Scientist: An exposed phenylalanine stands out on a helix of this bacterial heptosyltransferase, facing our 71-residue minibinder.

The target is: MNLLITRHDKIGDFVVTLPLFKAIKEQYPNTKITALVSKINYKFAKDIEFIDDVILYNTNDFPRTLQDIKSKNFDASISAYIDTQLGKILYKSGIKKRVAPATKLAQFYFNKRIRQRRSKALKTEWQYNLELAKAIFPEIKLDFSKPLLNIKEKKTKELFFILDLVVVVMET

The starting binder is: PPKRDVRLIVELPADYDGDAPDPPILFYIEDEDGKREISIDQFFDIAEALQTGKDEEYRNARWEIVIRRRQ

Computed backbone of the complex, before any changes:
């Protein structure tokens, strides 16, 4: 299976989505997972071991982003965050199974719409994100191996910043 | 002439459950010219025009969005 997972907004929100990537890759290792990410997250996403490929979501070049998605022939997509522009791109891309939360009018560009009632805060954000995966993998366990990221690499101040953010995300 | 009253309509299948395979969801506009089916792209383009005032045709319209099940 060739899967696109989209999170085209801020770095904190991308980090919150990493459990979704990891849980799918651990439980379905033959799934090729591509991330569609904003410019701010591009380099970070390319360094993540459980993400196989990365596409830049270029808001200033809609045709380029659309072509990059179409060229990969994805079987399905999961979008943890949606807006009209993302919905339109994925609709035009020809991906047949497009999963999204049943929120906002933009949901009508998607054909697998999941009602989650996140405002009730009965689950953590990463658990809500994992629920979206059930639309494609009905038997998926809503869990992932810890630690979320391997930090043996002494690469940078970027890594320390992201580790601090991961701690905050996991505690909320 | 510019529109004064606009209703955008999303019409869901009678058996809509949110998880259903892509059943036909229909989009309409209703205004002074009557009710007519529009594409999903037209729906969102008009919604943006109503919200932002970028298009003189819709700039001063009163408007609403209605979501209903097909009878």
């Amino acid at each position: 299976m060739n899967l696109l997972i989209t999170r085209h907004d801020k770095i904190g929100d991308f980090v919150v989505t990493l459990p979704l990537f990891k849980a799918i890759k651990e439980q379905y290792p033959n799934t090729k997972i591509t991330a569609l990410v904003s410019k701010i997250n591009y380099k970070f996403a390319k360094d993540i071991e459980f993400i196989d490929d990365v596409i830049l979501y270029n808001t200033n070049d809609f045709p380029r982003t659309l072509q990059d998605i179409k060229s990969k022939n994805f079987d399905a997509s999961i979008s943890a965050y949606i807006d009209t522009q993302l919905g339109k791109i994925l609709y035009k891309s020809g991906i047949k199974k497009r999963v999204a939360p049943a929120t906002k009018l933009a949901q009508f560009y998607f054909n697998k719409r999941i009602r989650q009632r996140r405002s009730k805060a009965l689950k953590t954000e990463w658990q809500y994100n994992l629920e979206l995966a059930k639309a494609i993998f009905p038997e998926i366990k809503l869990d992932f191996s810890k630690p979320l990221l391997n930090i043996k690499e002494k690469k940078t101040k970027e890594l320390f910043f992201i580790l601090d953010l991961v701690v905050v995300v996991m505690e909320t | 002439p510019p529109k004064r009253d606009v209703r955008l309509i999303v019409e869901l299948p009678a058996d809509y459950d949110g998880d259903a395979p892509d059943p036909p969801i229909l989009f309409y506009i209703e205004d002074e010219d009557g009710k007519r089916e529009i594409s999903i792209d037209q729906f969102f383009d008009i919604a943006e025009a109503l919200q932002t005032g970028k298009d003189e045709e819709y700039r001063n319209a009163r408007w609403e969005i209605v979501i209903r099940r097909r009878q």

What surrounds that residue?

Colleague: The target's Phe108 lies near its Leu105, Tyr109 and Tyr91, beside a strand carrying Lys112 and Arg113. Every residue we discuss numbered above 71 is the target's, and the rest are the binder's. All structures and binding effects here are computed, not measured. Each step edits the template, meaning the best design so far.

Scientist: What about Y16D, D22N and I65W? Loop residues Tyr16 and Asp22 touch Arg113 and Asn111 respectively, and strand residue Ile65 meets Leu105.

Colleague: That variant is expected to be a weaker binder, with no reliable pose. Tryptophan may crowd Leu105, but the edits can't be separated.

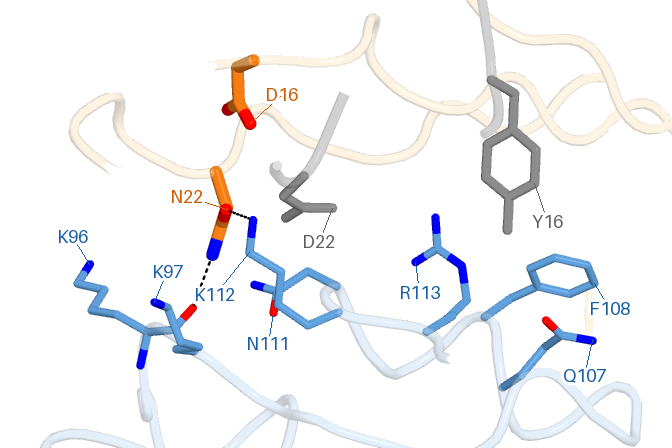
D22N and Y16D near the target's Asn111 and Arg113, with old side chains gray, new ones orange and target residues blue. Throughout, dashed lines are the polar contacts of just the one model drawn; the description keeps to bonds found in a majority of the models.

Scientist: And A20T with D41L? Ala20 grazes Asn111 and Arg113. On the helix, Asp41 touches Lys88, salt-bridges Lys92 and hydrogen-bonds to Tyr109.

Colleague: We expect a stronger binder, which becomes the template. Thr20 hydrogen-bonds to Asn111's backbone, while Leu41 lies against Lys88, Tyr91 and Lys92. Phe43 also reaches Leu105, though Asp22 leaves Asn111. Lysines have long nonpolar stems, so covering them may repay the lost salt bridge.

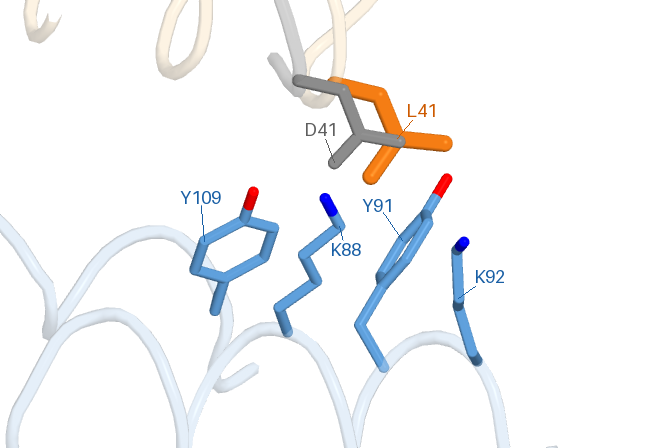
D41L beside the target's Lys88, Tyr91, Lys92 and Tyr109.

Scientist: What of L12V and L41Y? Leu12 rests on Phe108 from a strand, and Leu41 has the contacts just described.

Colleague: A weaker binder is expected. Tyr41 keeps the same partners, but Val12 hardly reaches Phe108, probably being too short.

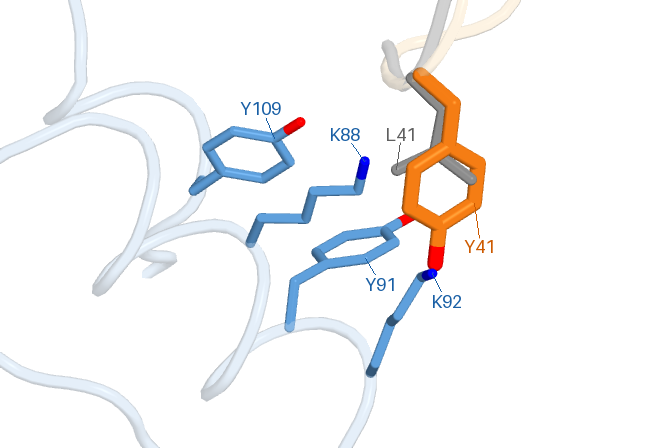
L41Y with the target's Lys88, Tyr91 and Lys92.

Scientist: P23G and S39T change loop residues with no lasting target contact. What happens?

Colleague: This is expected to be a stronger binder, and both edits carry forward. Neither new residue holds the target, but Asp19 now salt-bridges Lys112, Asp22 salt-bridges Arg98, and Thr20's backbone bonds to Arg113. Tyr16 loses its hydrogen bond, and Ile25 leaves Phe108. Glycine's flexibility may let the loop resettle.

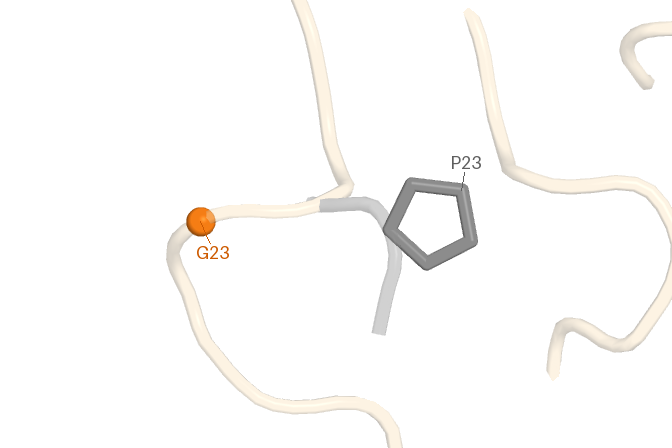
P23G, with no target residue near enough to draw.

Scientist: And P24E, E48D and R59A, where the old residues also lack steady contacts?

Colleague: The expectation is a stronger binder, so this is the new template. Ile25 returns to Phe108, but the edited residues still make no steady contact, leaving the cause unclear.

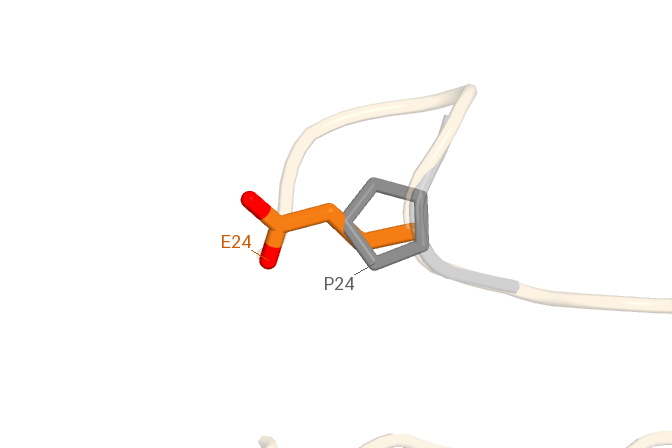
P24E, with no target residue in drawing range.

Scientist: How about D17E, I25R and F43L? Asp17 brushes Arg113, loop residue Ile25 touches Phe108, and helix residue Phe43 touches Leu105.

Colleague: That is expected to be a much weaker binder, without a dependable pose. Arginine plausibly suits neither the nonpolar ring nor the positive charges nearby.

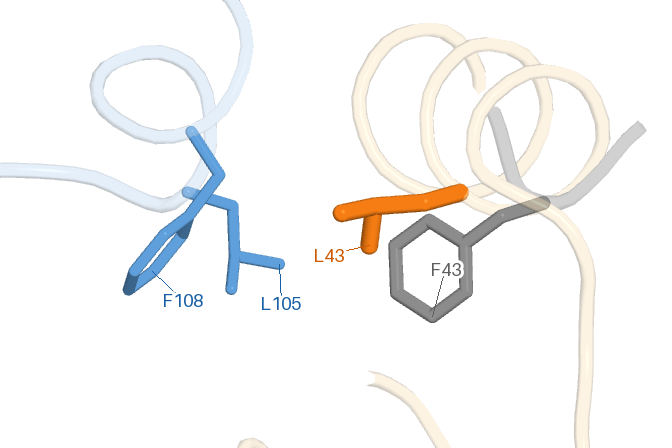
F43L near the target's Leu105 and Phe108.

Scientist: Leu12 and Ile67 both press on Phe108 from strands. What do L12M and I67V do?

Colleague: They give what should be a weaker binder. Val67 keeps its contact, but Met12 only skims the ring, and Thr20's backbone bond shifts from Arg113 to Asn111. Packing around Phe108 probably loosens.

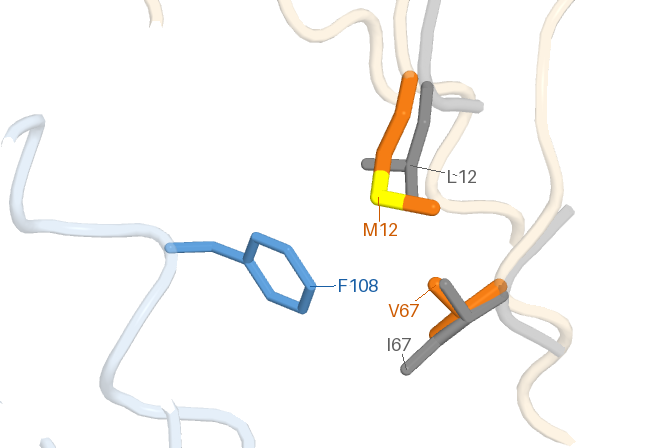
I67V and L12M around the target's Phe108.

Scientist: And G18A with I40V? Gly18 pairs backbones with Arg113 and makes a further hydrogen bond to it. Helix residue Ile40 sits against Tyr91 and Tyr109.

Colleague: Expect a far weaker binder. Ala18 keeps only the backbone pairing, Tyr16 regains its hydrogen bond, and Val40 still meets both tyrosines. These modest changes don't readily explain so large a drop.

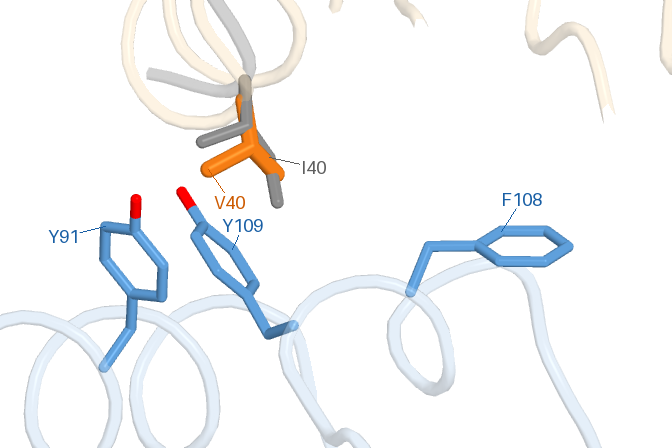
I40V beside the target's Tyr91, Phe108 and Tyr109.

Scientist: What about V10I and T20A? Strand residue Val10 touches Phe108, and Thr20's backbone bonds to Arg113.

Colleague: The pair is expected to make a weaker binder. Ile10 stays on Phe108, but Ala20 scarcely contacts the target and Phe43 leaves Leu105. Threonine may help position the loop.

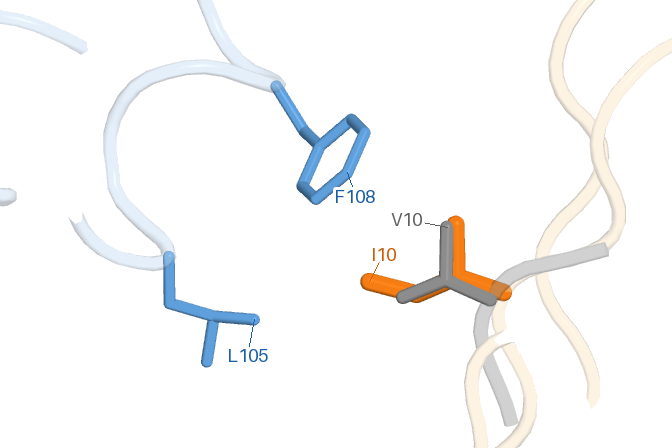
V10I near the target's Leu105 and Phe108.

Scientist: Suppose we take Y16F, L41E and F44H. Tyr16 leans on Arg113, and Leu41 covers Lys88, Tyr91, Lys92 and now Tyr109. Helix residue Phe44 spans Thr84, Leu105, Ala106 and Tyr109.

Colleague: A much weaker binder is predicted. Phe16 stays on Arg113. Glu41 salt-bridges Lys92 but loses both tyrosines, His44 loses Ala106, and Leu12 slips off Phe108. Polar groups seem poor replacements on this helix face.

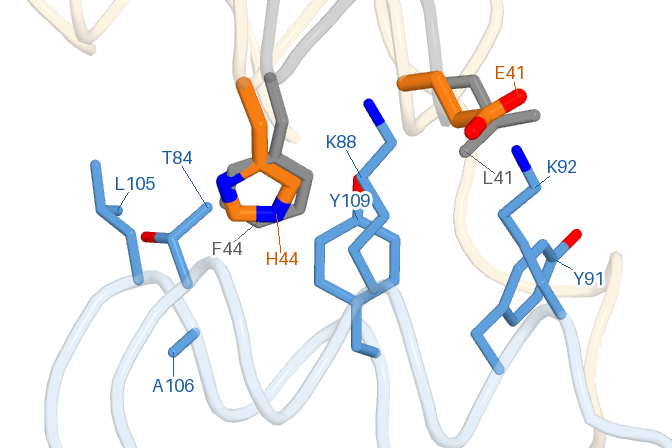
F44H and L41E with the target's Tyr91, Lys92, Leu105 and Tyr109.

Scientist: And L12I, D17W and T20S? Leu12 meets Phe108, while Asp17 brushes Arg113 and Thr20 bonds to it.

Colleague: That should be a far weaker binder. Trp17 finds Ala102, Gln107 and Arg115, and Ser20 bonds to Asn111 and Arg113, but Ile12 hardly touches Phe108. The added contacts may not offset poorer packing there.

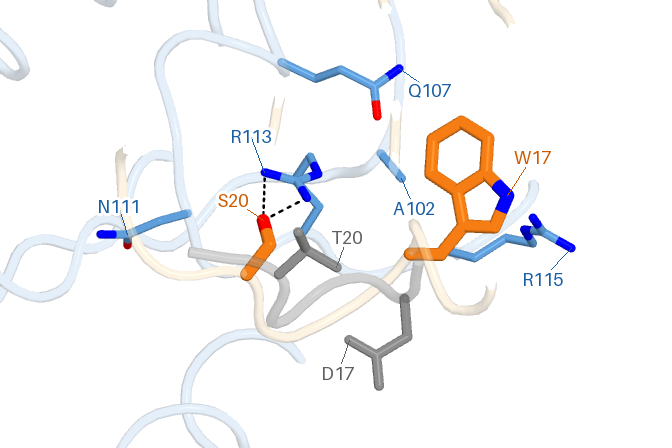
D17W and T20S near the target's Gln107, Asn111, Arg113 and Arg115.

Scientist: How do F27I and I65L fare? These strand residues contact Phe108 and Leu105, respectively.

Colleague: We expect a much weaker binder. Leu65 keeps Leu105, but Ile27 loses Phe108, although Ile40 now reaches it. Tyr16 and Thr20 also lose their Arg113 contacts. Removing the ring-against-ring contact is a likely cost.

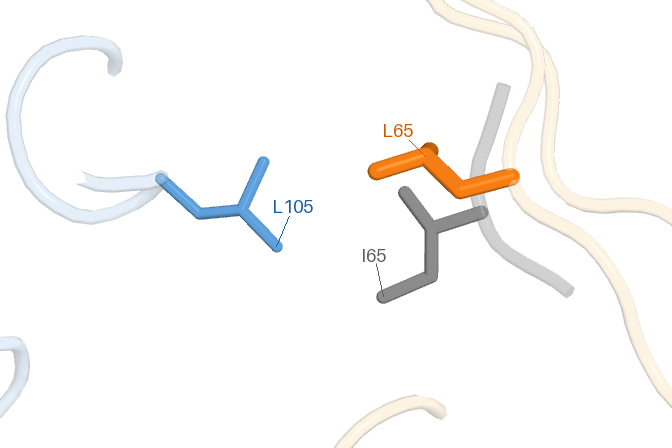
I65L against the target's Leu105.

Scientist: What about D22W and F43Y, where Asp22 salt-bridges Arg98 and Phe43 touches Leu105?

Colleague: The variant is expected to be a far weaker binder, and its placement is uncertain. Tryptophan cannot supply the charge, and tyrosine may bring a hydroxyl into nonpolar surroundings.

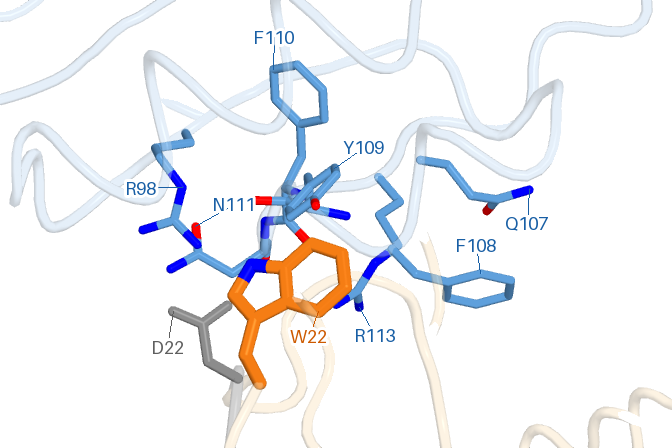
D22W near the target's Arg98 and Asn111.

Scientist: And D22N, I40L and F44Q? Asp22 pairs with Arg98, Ile40 meets Tyr91 and Tyr109, and Phe44 covers the patch around Leu105.

Colleague: A much weaker binder is expected, with no trustworthy pose. Losing a charge and an aromatic ring together could account for it.

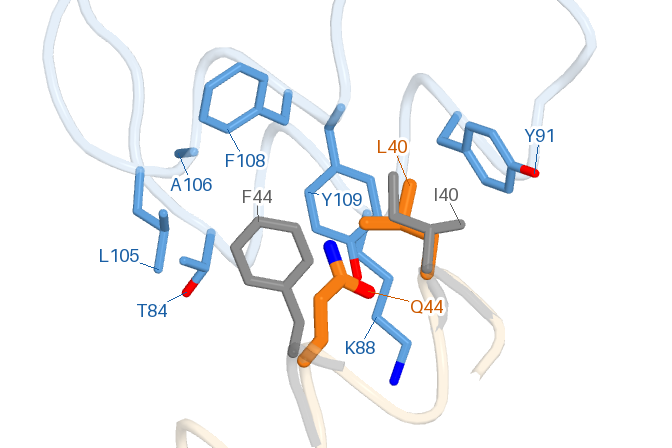
F44Q and I40L near the target's Tyr91, Leu105 and Tyr109.

Scientist: What follows from G18V and L41V? Gly18 bonds to Arg113, and Leu41 spans Lys88, Lys92 and both tyrosines.

Colleague: The prediction is a far weaker binder. Val18 keeps the backbone pairing and touches Arg113 but loses the other bond, while Tyr16 regains its own. Val41 retains only Tyr91, suggesting it lacks leucine's reach.

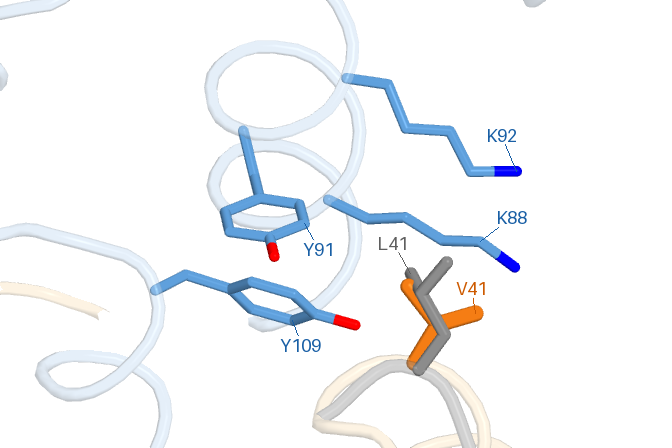
L41V with the target's Lys88, Tyr91, Lys92 and Tyr109.

Scientist: And T20L with I25V, given that Thr20 bonds to Arg113 and Ile25 rests on Phe108?

Colleague: Together they should make a much weaker binder. Leu20 pairs backbones with Asn111 instead, Gly18 loses a bond to Arg113, and Val25 only grazes Phe108 and Arg113. The loop's grip probably suffers at both sites.

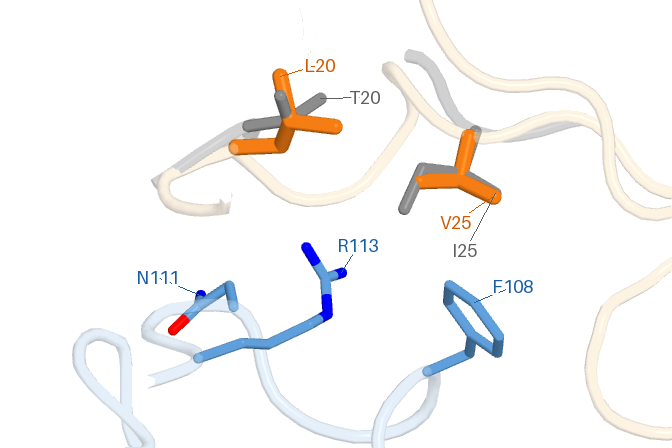
T20L and I25V near the target's Phe108, Asn111 and Arg113.

Scientist: How about D22S and I67G? Asp22 pairs with Arg98, and Ile67 contacts Phe108.

Colleague: This is expected to be a far weaker binder. Ser22 merely brushes Arg98 and Asn111, and Gly67 loses the target. Glycine probably leaves a gap and may destabilize the strand.

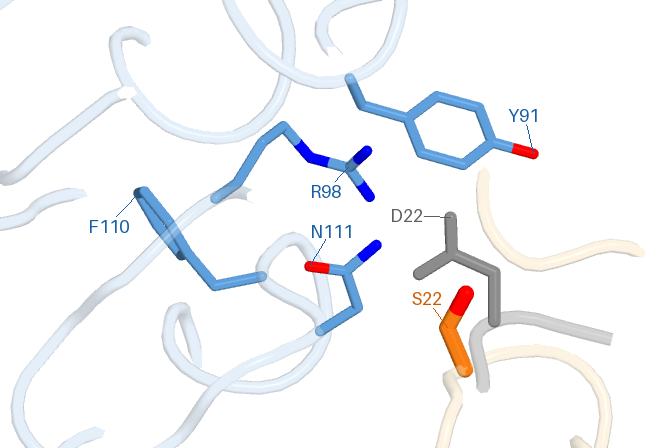
D22S near the target's Arg98 and Asn111.

Scientist: And V10H, F27L and F44T? Val10 and Phe27 flank Phe108, while Phe44 lies over Leu105 and its neighbours.

Colleague: We expect a much weaker binder, with no convincing pose. Shrinking the aromatic residues and adding a polar histidine likely disrupts the hydrophobic centre.

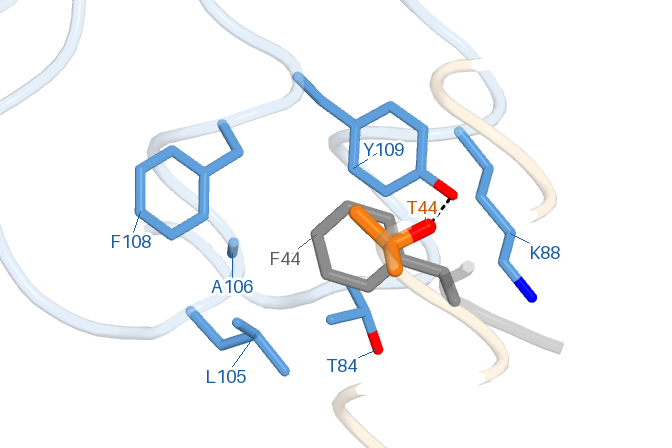
F44T near the target's Thr84, Leu105, Ala106 and Tyr109.

Scientist: Which design comes out best overall?

Colleague: The one carrying A20T, P23G, P24E, S39T, D41L, E48D and R59A. It has a confidently modelled interface and is expected to be a much stronger binder than the start.

Its sequence is: PPKRDVRLIVELPADYDGDTPDGEILFYIEDEDGKREITILQFFDIADALQTGKDEEYANARWEIVIRRRQ

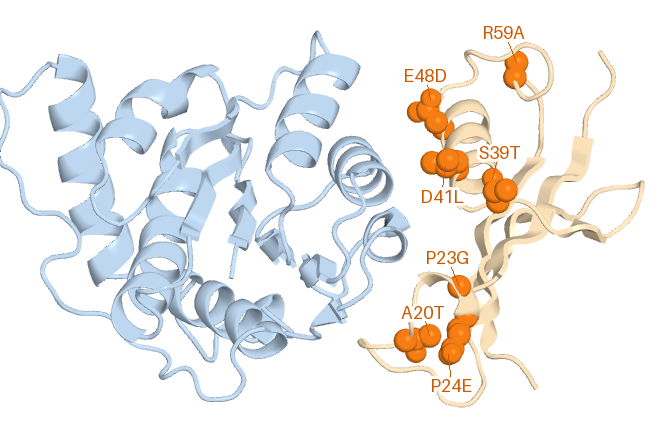
The final complex, with the target pale blue, the binder pale orange and the side chains that differ from the start as orange spheres.

Scientist: So what does this target want from a binder?

Colleague: Edits always came in groups, so individual preferences are inferences. The predictions favor enclosing the target's Phe108 with nonpolar side chains, here the binder's Val10, Leu12, Ile25, Phe27 and Ile67. Leucine seems well shaped for position 12, since valine, methionine and isoleucine all fall away from the ring.

They also favor a hydrophobic helix face, with Ile40 and Leu41 on the target's tyrosines, Phe44 spanning Thr84, Leu105, Ala106 and Tyr109, and Phe43 joining strand residue Ile65 on Leu105. Acidic residues suit the rim, where Asp19, Asp22 and Asp45 meet the target's Lys112, Arg98 and Lys88. In the binder's loop, Gly18 and Thr20 offer backbone hydrogen bonds to Arg113, with Tyr16 lying against it.

The predictions argue against shrinking the central nonpolar side chains or making them polar, enlarging Gly18, removing Asp22's charge, or trading Leu41's broad coverage for a salt bridge.